The starting design is an antibody Fv set against a carboxypeptidase regulatory-like domain-containing protein from Planctomycetaceae. Every structure and outcome here is a computed prediction, untested by experiment.

Target: MKSLLFITSVFLGLNLSGCGSEATGPERVIVTGSVTFDGKPVSQGEIWFIPAAGREAPQAGAIIKEGQYRVENKGGVPIGACQVKITAERPQEEVKIVSDGGPEEIPTTQYLPPRFNEKTELTTDIQSGSDPVRKDFDLKS

Starting design: VH: QVQLQQWGAGLLKPSETLSLTCAVYGGSFSGYYWSWIRQPPGKGLEWIGEINDSGRTNYNPSLKSRVTMSVDTSKNQFSLKVSSVTAADTAVYFCARESNDDYYMDVWGKGTTVTVSS VL: QSVLTQPPSASGTPGQRVSISCSGSSSLIRGSMVWWYQQLPGTAPKLLIFNNNRRPSGVPDRFSGSKSGTSASLAISGLRSEDEADYYCAANRLSTESLVFGTGTKVTVL

The two are predicted to dock like this:
Amino acid sequence: MKSLLFITSVFLGLNLSGCGSEATGPERVIVTGSVTFDGKPVSQGEIWFIPAAGREAPQAGAIIKEGQYRVENKGGVPIGACQVKITAERPQEEVKIVSDGGPEEIPTTQYLPPRFNEKTELTTDIQSGSDPVRKDFDLKS
Amino acid sequence: QVQLQQWGAGLLKPSETLSLTCAVYGGSFSGYYWSWIRQPPGKGLEWIGEINDSGRTNYNPSLKSRVTMSVDTSKNQFSLKVSSVTAADTAVYFCARESNDDYYMDVWGKGTTVTVSS
Amino acid sequence: QSVLTQPPSASGTPGQRVSISCSGSSSLIRGSMVWWYQQLPGTAPKLLIFNNNRRPSGVPDRFSGSKSGTSASLAISGLRSEDEADYYCAANRLSTESLVFGTGTKVTVL
């Protein structure tokens, strides 16, 4: 039998929240760069640019792949002072992997010291001018 | 202020294509990502995907092979198609506006119930 | 971790404080902002908390959010009968550019 078409065009319009205003955003720039730890590229991880305390701006981030990253979502990183949080993952050794019919998944372990993530000491200042802006991170244990 | 009105087929047979449309009133269409979210009866929310006014899409990886979204900027509308539906696609489908500063939904449509018969 | 885990239910009497946890993998919670949605029975979800702890205009200050480590929390102080709803956390999975909703919590006012 043919599909039955129901048109539920309901224009009640009454459930508007206070969040329906036109969005405005800070000026942003694309940020790119490299991440190494003890001289070796971070093969997989994440980098986040978090507005410094007192700034009212969103954070922005990207994956790190083969030691490289590019923050371009939503137009990039908001201009201004930031903390930087970096995490890196590597495959766990000596872990027995059980998989159901798909490619085998290998669990990972985060290996960067907390001073680069949970207790980050990394800071930077993102300025307009170049686009993209380059920020490289050479992390040491 | 900004309102989303949605419509589409409510009753489908297995293997058919689900098709829904959402229209944007009272605000800008350009400069935003627009999302579809679904909720099976008695269950939680599942993000389906998003599309912006230039037609760039990001889809939930678990649904990507069956999902297509499109925009009609002349009408301030965006649409969802889900091919090869089964009973598992029975849900309420919501359209929503994603904010332009992060990945949260700040305006929601009222929902369209889609039932896939057995 | 592919999901954000919430308790399936929480309850309190009027005037009490109720807290709802949201936990996931370190790559999902630790990195991303966390968002919260309220869904009253029979209605669409509504943004309740954005960017971990910010309230949209119109959301009462008895709703608050926080995030620490791999966990986020929504708190409802001064619980009222109109707070009986389902609550969902959400976060962005950066690697797939996809949004993930939590499993949901039904709040009951006793």

Binder residues carry H: (heavy) or L: (light) and are numbered sequentially along each chain; target residues have no prefix.

CDR-H3 gathers around K74, which forms a salt bridge with H:E98. In CDR-L1, L:R30 pairs with E118, while L:G31 and L:M33 meet Q59. L:L94 of CDR-L3 rests on strand residues E46, W48, G61 and A62. Each round modifies the template, the best design so far.

## Round 1

Q: A colleague expects H:N100→L with L:M33→L to weaken binding. Do predictions agree?

A: No, predicted binding is comparable, and the template stays. H:L100 trades faint contacts with T24 and K74 for others with E22, A23 and P58. L:L33 lies against Q59, as methionine does.

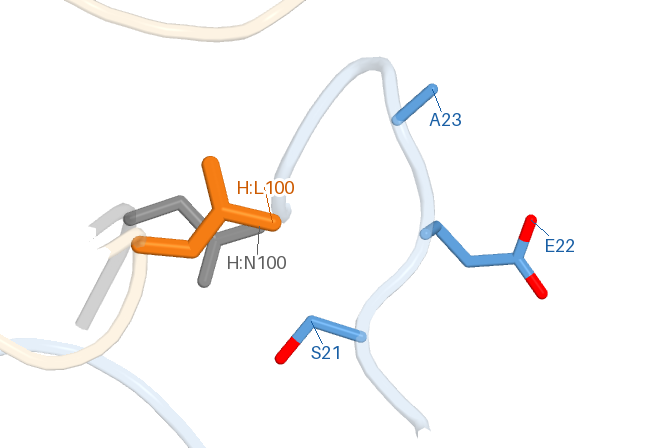
H:N100→L near S21, E22 and A23, old binder overlaid on the new pose (old side chain gray, new orange, target blue). Each close-up shows one of several predicted models, with close polar atoms joined by dashes; the text goes by what most predictions agree on, which may be fewer bonds.

## Round 2

Q: Is L:S32→A predicted to be affinity-enhancing, affinity-reducing or neutral?

A: Neutral, so the template stands. Serine grazes W48 and Q59; the similarly small alanine settles against W48. The pose shifts and L:S27 hydrogen-bonds to E105, without evident benefit.

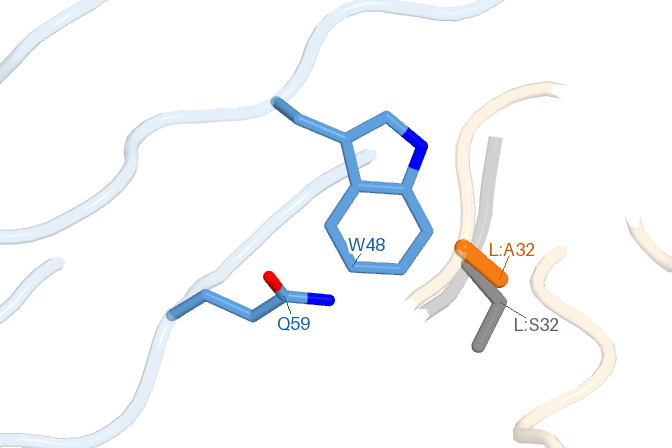
L:S32→A beside W48 and Q59, old binder overlaid on the new pose.

## Round 3

Q: How do L:R30→G and L:G31→R alter the modelled interaction?

A: It is diminished, and both are dropped. L:R31 pairs with E46 and contacts W48 and T87, but this apparently cannot offset losing the E118 salt bridge and the backbone hydrogen bond to Q59.

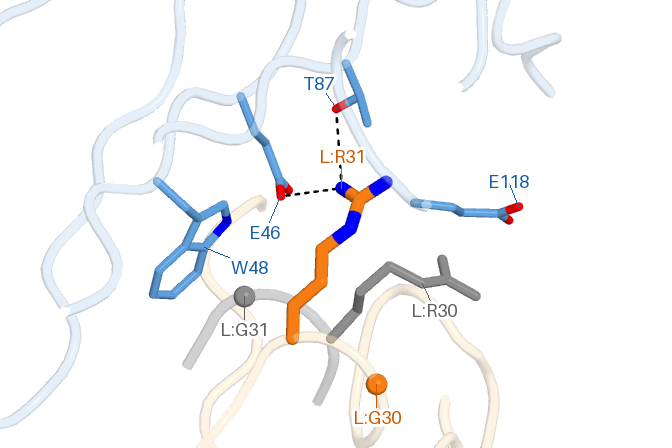
L:G31→R and L:R30→G with E46, W48, T87 and E118.

## Round 4

Q: Is H:N100→E with L:G31→R expected to bind worse?

A: Yes, far worse, and neither is kept. The template's H:N100 brushes T24 and K74, and L:G31 bonds to Q59. The variant cannot be placed reliably, leaving no contacts to explain the loss.

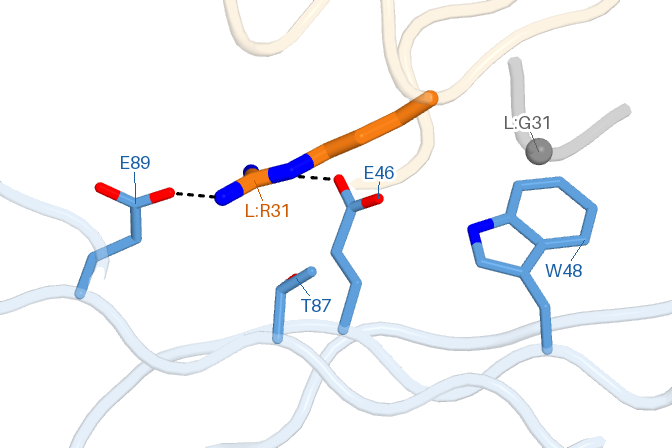
L:G31→R with E46, W48, T87 and E89.

## Round 5

Q: A colleague predicts poorer binding from H:E98→Q with L:G31→F. Is that so?

A: No, predicted binding is stronger, and this becomes the template. L:F31 keeps glycine's backbone bond to Q59 and adds packing against W48, K85, T87, N117 and E118. H:Q98 hydrogen-bonds to K74 in place of the salt bridge, and the shifted pose adds contacts with A23, P58 and N73. Burying a ring beside tryptophan plausibly helps, though neither replacement is tested alone.

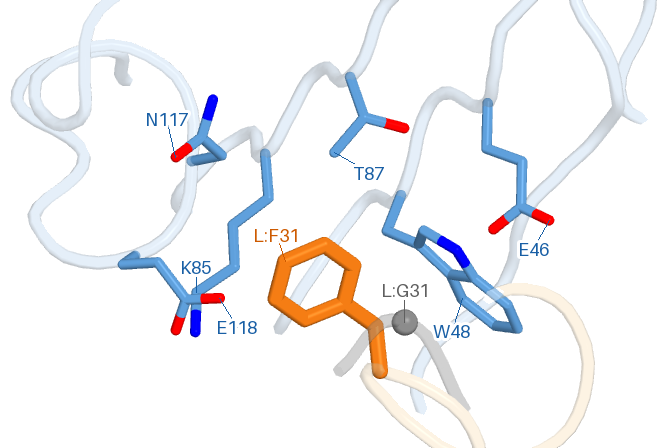
L:G31→F among E46, W48, K85, T87, N117 and E118.

## Round 6

Q: Does L:R30→E with L:S32→M raise, lower or preserve predicted affinity?

A: It lowers it sharply, so the template stays. No dependable pose emerges. Glutamate may repel E118, arginine's former partner, and methionine may crowd W48 where serine fits.

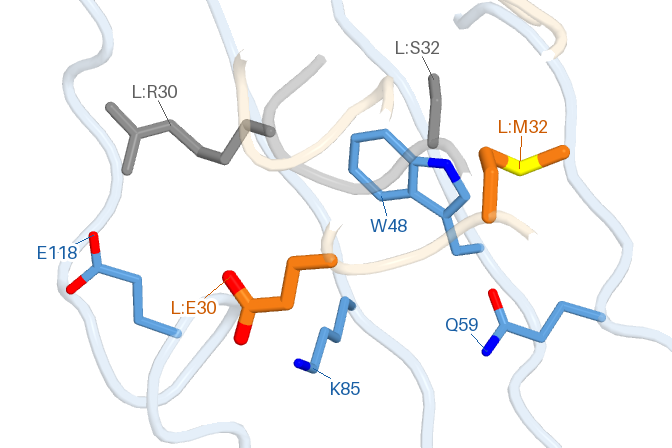
L:S32→M and L:R30→E with W48, Q59, K85 and E118.

## Round 7

Q: What do L:S32→M and L:L94→I do to the computed interaction?

A: They greatly diminish it and are discarded. Methionine only skims W48, where serine sits snugly, and isoleucine keeps leucine's contacts except I63. Extra bulk or altered branching could spoil the fit against these strands.

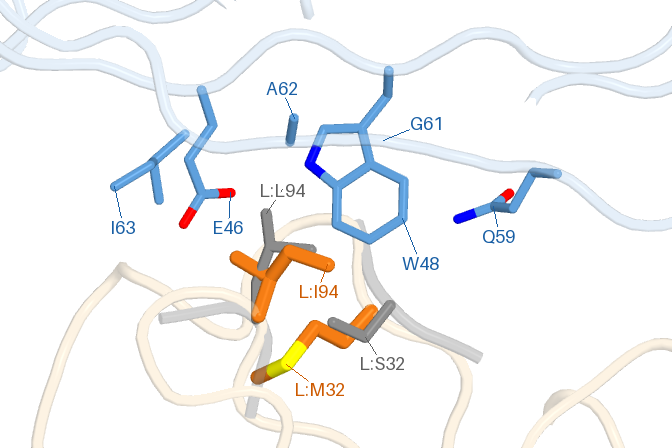
L:L94→I and L:S32→M with E46, W48, Q59, G61, A62 and I63.

## Round 8

Q: Is H:Y103→Q predicted to bind worse?

A: No, better, and it becomes the template. Tyrosine hydrogen-bonds to N73 and leans on K74, whereas glutamine hardly reaches either, so local contacts do not explain the gain. The shifted pose loses other contacts too, but forms a salt bridge between H:E50 of CDR-H2 and K74, which may compensate.

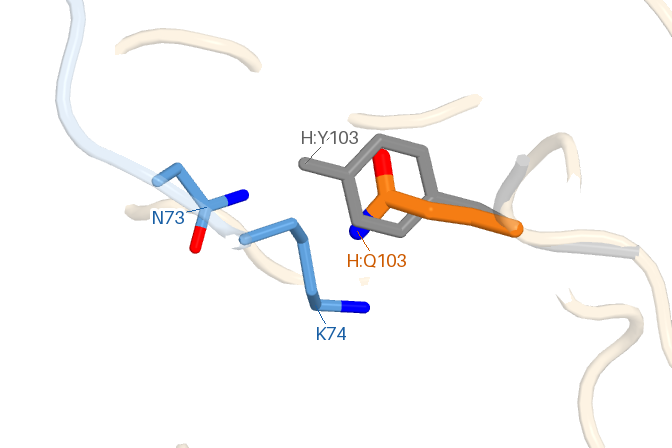
H:Y103→Q beside N73 and K74, old binder overlaid on the new pose.

## Round 9

Q: A colleague suspects H:Q98→E with L:F31→R weakens binding. Is that the prediction?

A: Yes, by a wide margin, and the template holds. The pose is too uncertain to interpret. Glutamate could still pair with K74, so losing the ring against W48 seems the likelier cause.

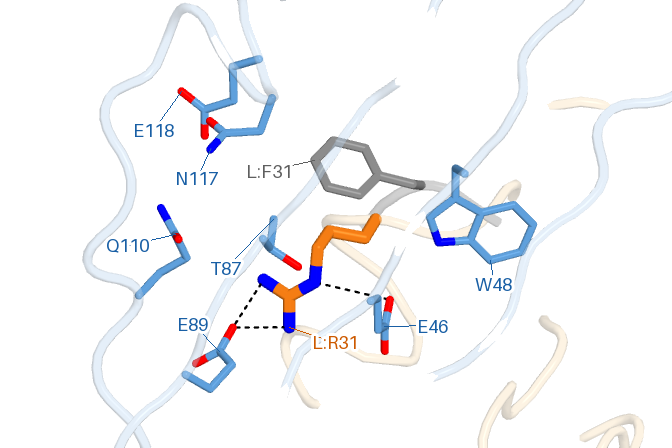
L:F31→R with E46, W48, T87, E89, Q110, N117 and E118.

## Round 10

Q: How would you classify H:Q98→D with H:Q103→W for predicted affinity?

A: Neutral, so neither is adopted. Aspartate turns the K74 hydrogen bond into a salt bridge, and tryptophan lies along the lysine that H:Q103 only grazes. Closer contact brings no clear advantage here.

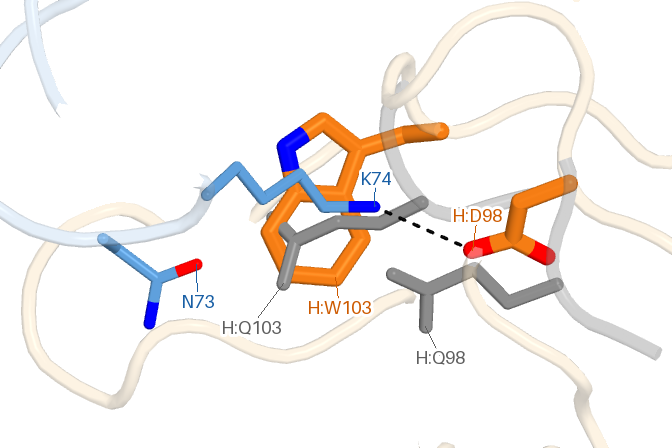
H:Q103→W and H:Q98→D beside N73 and K74.

## Round 11

Q: How do L:F31→Y and L:E97→D change the modelled interaction?

A: It weakens, and the template stays. Tyrosine keeps most of the ring's contacts, exchanging N117 for E118. In CDR-L3, aspartate retains N73 and adds a K74 salt bridge. Burying tyrosine's hydroxyl may be costly, but the contacts give no clear cause.

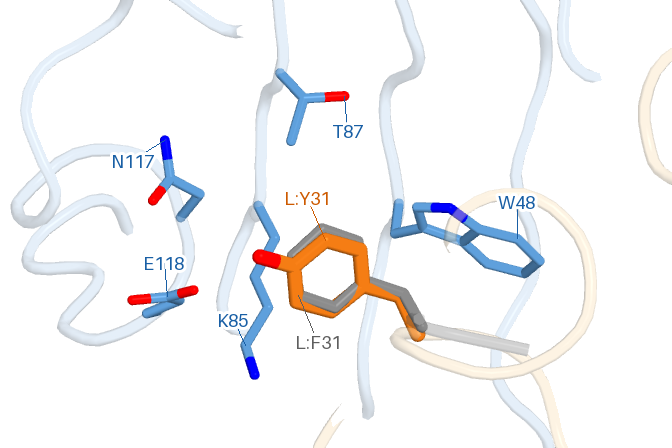
L:F31→Y among W48, K85, T87, N117 and E118.

## Round 12

Q: Should we expect H:Y32→M with L:F31→G to bind worse?

A: Yes, predicted binding is far worse, and both are dropped. In CDR-H1, methionine swaps a faint A23 contact for one with T24. Glycine keeps the Q59 bond but loses all the ring's packing, probably the larger cost.

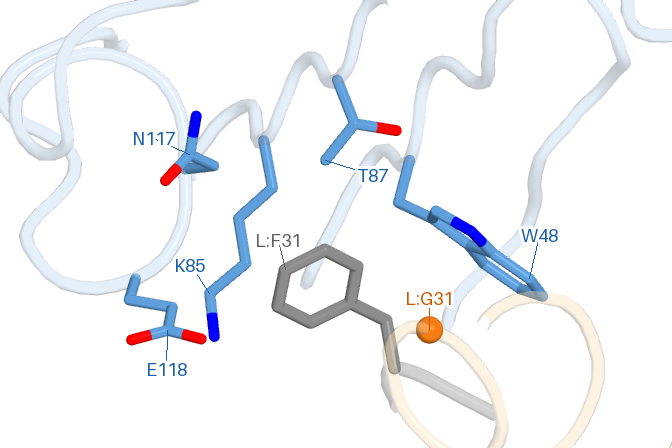
L:F31→G with W48, K85, T87, N117 and E118.

## Round 13

Q: A colleague thinks L:F31→K with L:E97→T binds more poorly. Does the computation agree?

A: Yes, much more poorly, so the template remains. The variant has no trustworthy pose. Lysine removes the ring from W48 and may repel K85, while threonine may lose glutamate's contact with N73.

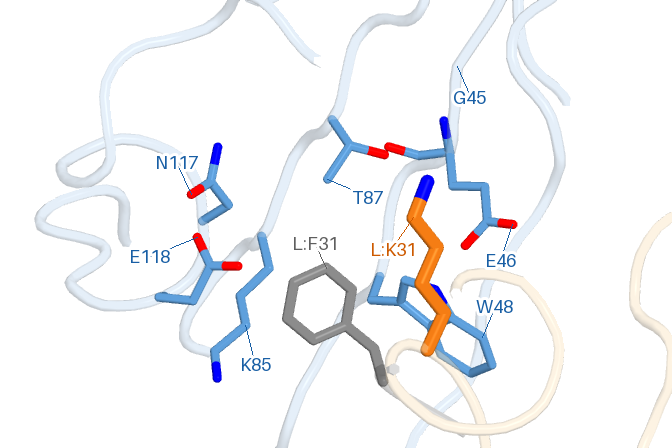
L:F31→K with G45, E46, W48, K85, T87, N117 and E118, variant overlaid on the earlier pose.

## Round 14

Q: Is H:Y32→F with L:F31→L enhancing, reducing or neutral for predicted affinity?

A: Strongly reducing, and neither is kept. H:F32 sits more firmly on A23. Leucine still meets W48, K85 and T87 but loses N117 and the Q59 bond, suggesting that hydrophobicity alone cannot replace a flat ring.

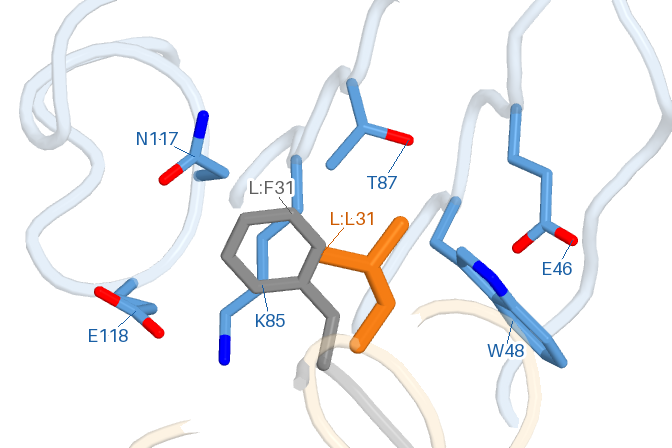
L:F31→L among E46, W48, K85, T87, N117 and E118.

## Round 15

Q: How do H:D101→G and H:Q103→Y affect the predicted interaction?

A: It is enhanced, making this the template. Where aspartate brushes R28 and P58, glycine makes a backbone hydrogen bond to R28. Tyrosine regains its hold on N73 and K74, H:N100 engages A23 and P58, and H:Y32 meets T24. Glycine's flexibility may let the loop accommodate tyrosine better than before round 8.

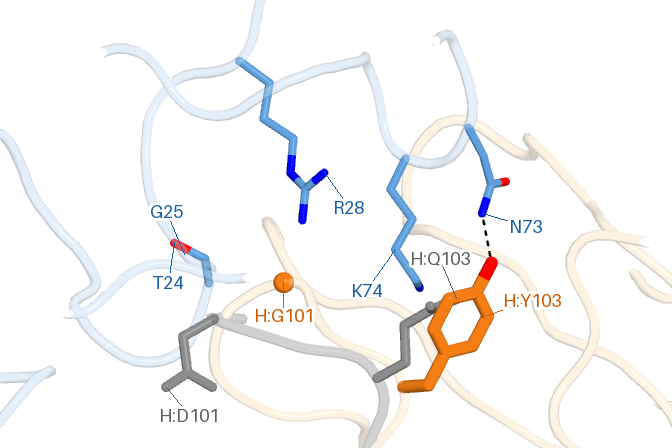
H:D101→G and H:Q103→Y with T24, G25, R28, N73 and K74, old binder overlaid on the new pose.

## Round 16

Q: Is H:E50→Q expected to bind worse?

A: Yes, far worse, and it is discarded. Glutamine loses the K74 salt bridge and finds no lasting partner, while the shifted pose gives up contacts with A23, T24 and P58. The side chains are similar in size, so charge probably matters.

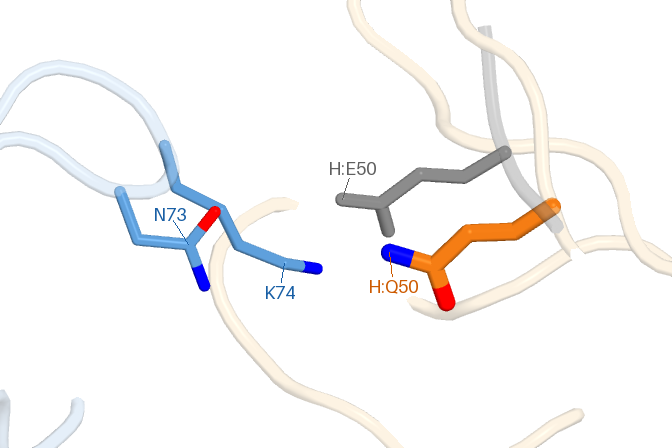
H:E50→Q beside N73 and K74.

## The design and its target

The best design comes from round 15 and is predicted to bind far better than the start. It carries H:E98→Q, H:D101→G and L:G31→F.

Final design: VH: QVQLQQWGAGLLKPSETLSLTCAVYGGSFSGYYWSWIRQPPGKGLEWIGEINDSGRTNYNPSLKSRVTMSVDTSKNQFSLKVSSVTAADTAVYFCARQSNGDYYMDVWGKGTTVTVSS VL: QSVLTQPPSASGTPGQRVSISCSGSSSLIRFSMVWWYQQLPGTAPKLLIFNNNRRPSGVPDRFSGSKSGTSASLAISGLRSEDEADYYCAANRLSTESLVFGTGTKVTVL

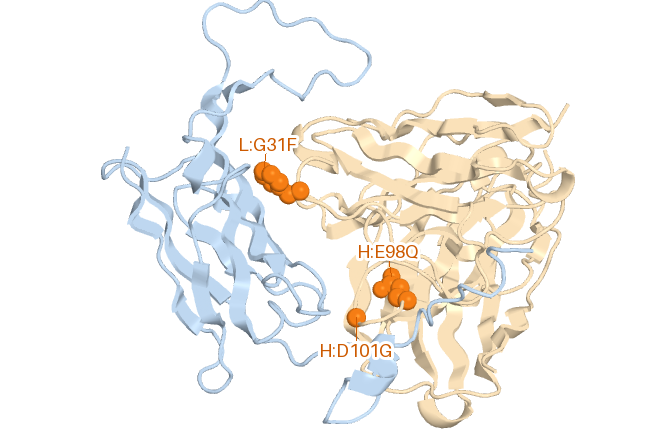
The final complex, target pale blue and binder pale orange, with side chains that differ from the start as orange spheres.

The predictions favor two anchors. One is phenylalanine at L:31 against the strand surface around W48, supported by a small residue at L:32, leucine at L:94 and arginine at L:30 facing E118. These preferences rest mostly on paired replacements.

The other is a negative charge at H:50 facing K74, with H:Q98 hydrogen-bonding to the same lysine. Nearby, H:103 depends on context, and tyrosine does well alongside glycine at H:101.

The predictions argue against neutralizing H:50. With less certainty about individual causes, they also disfavor removing L:R30, placing methionine at L:32, or exchanging L:F31 for a basic residue, glycine, leucine or even tyrosine.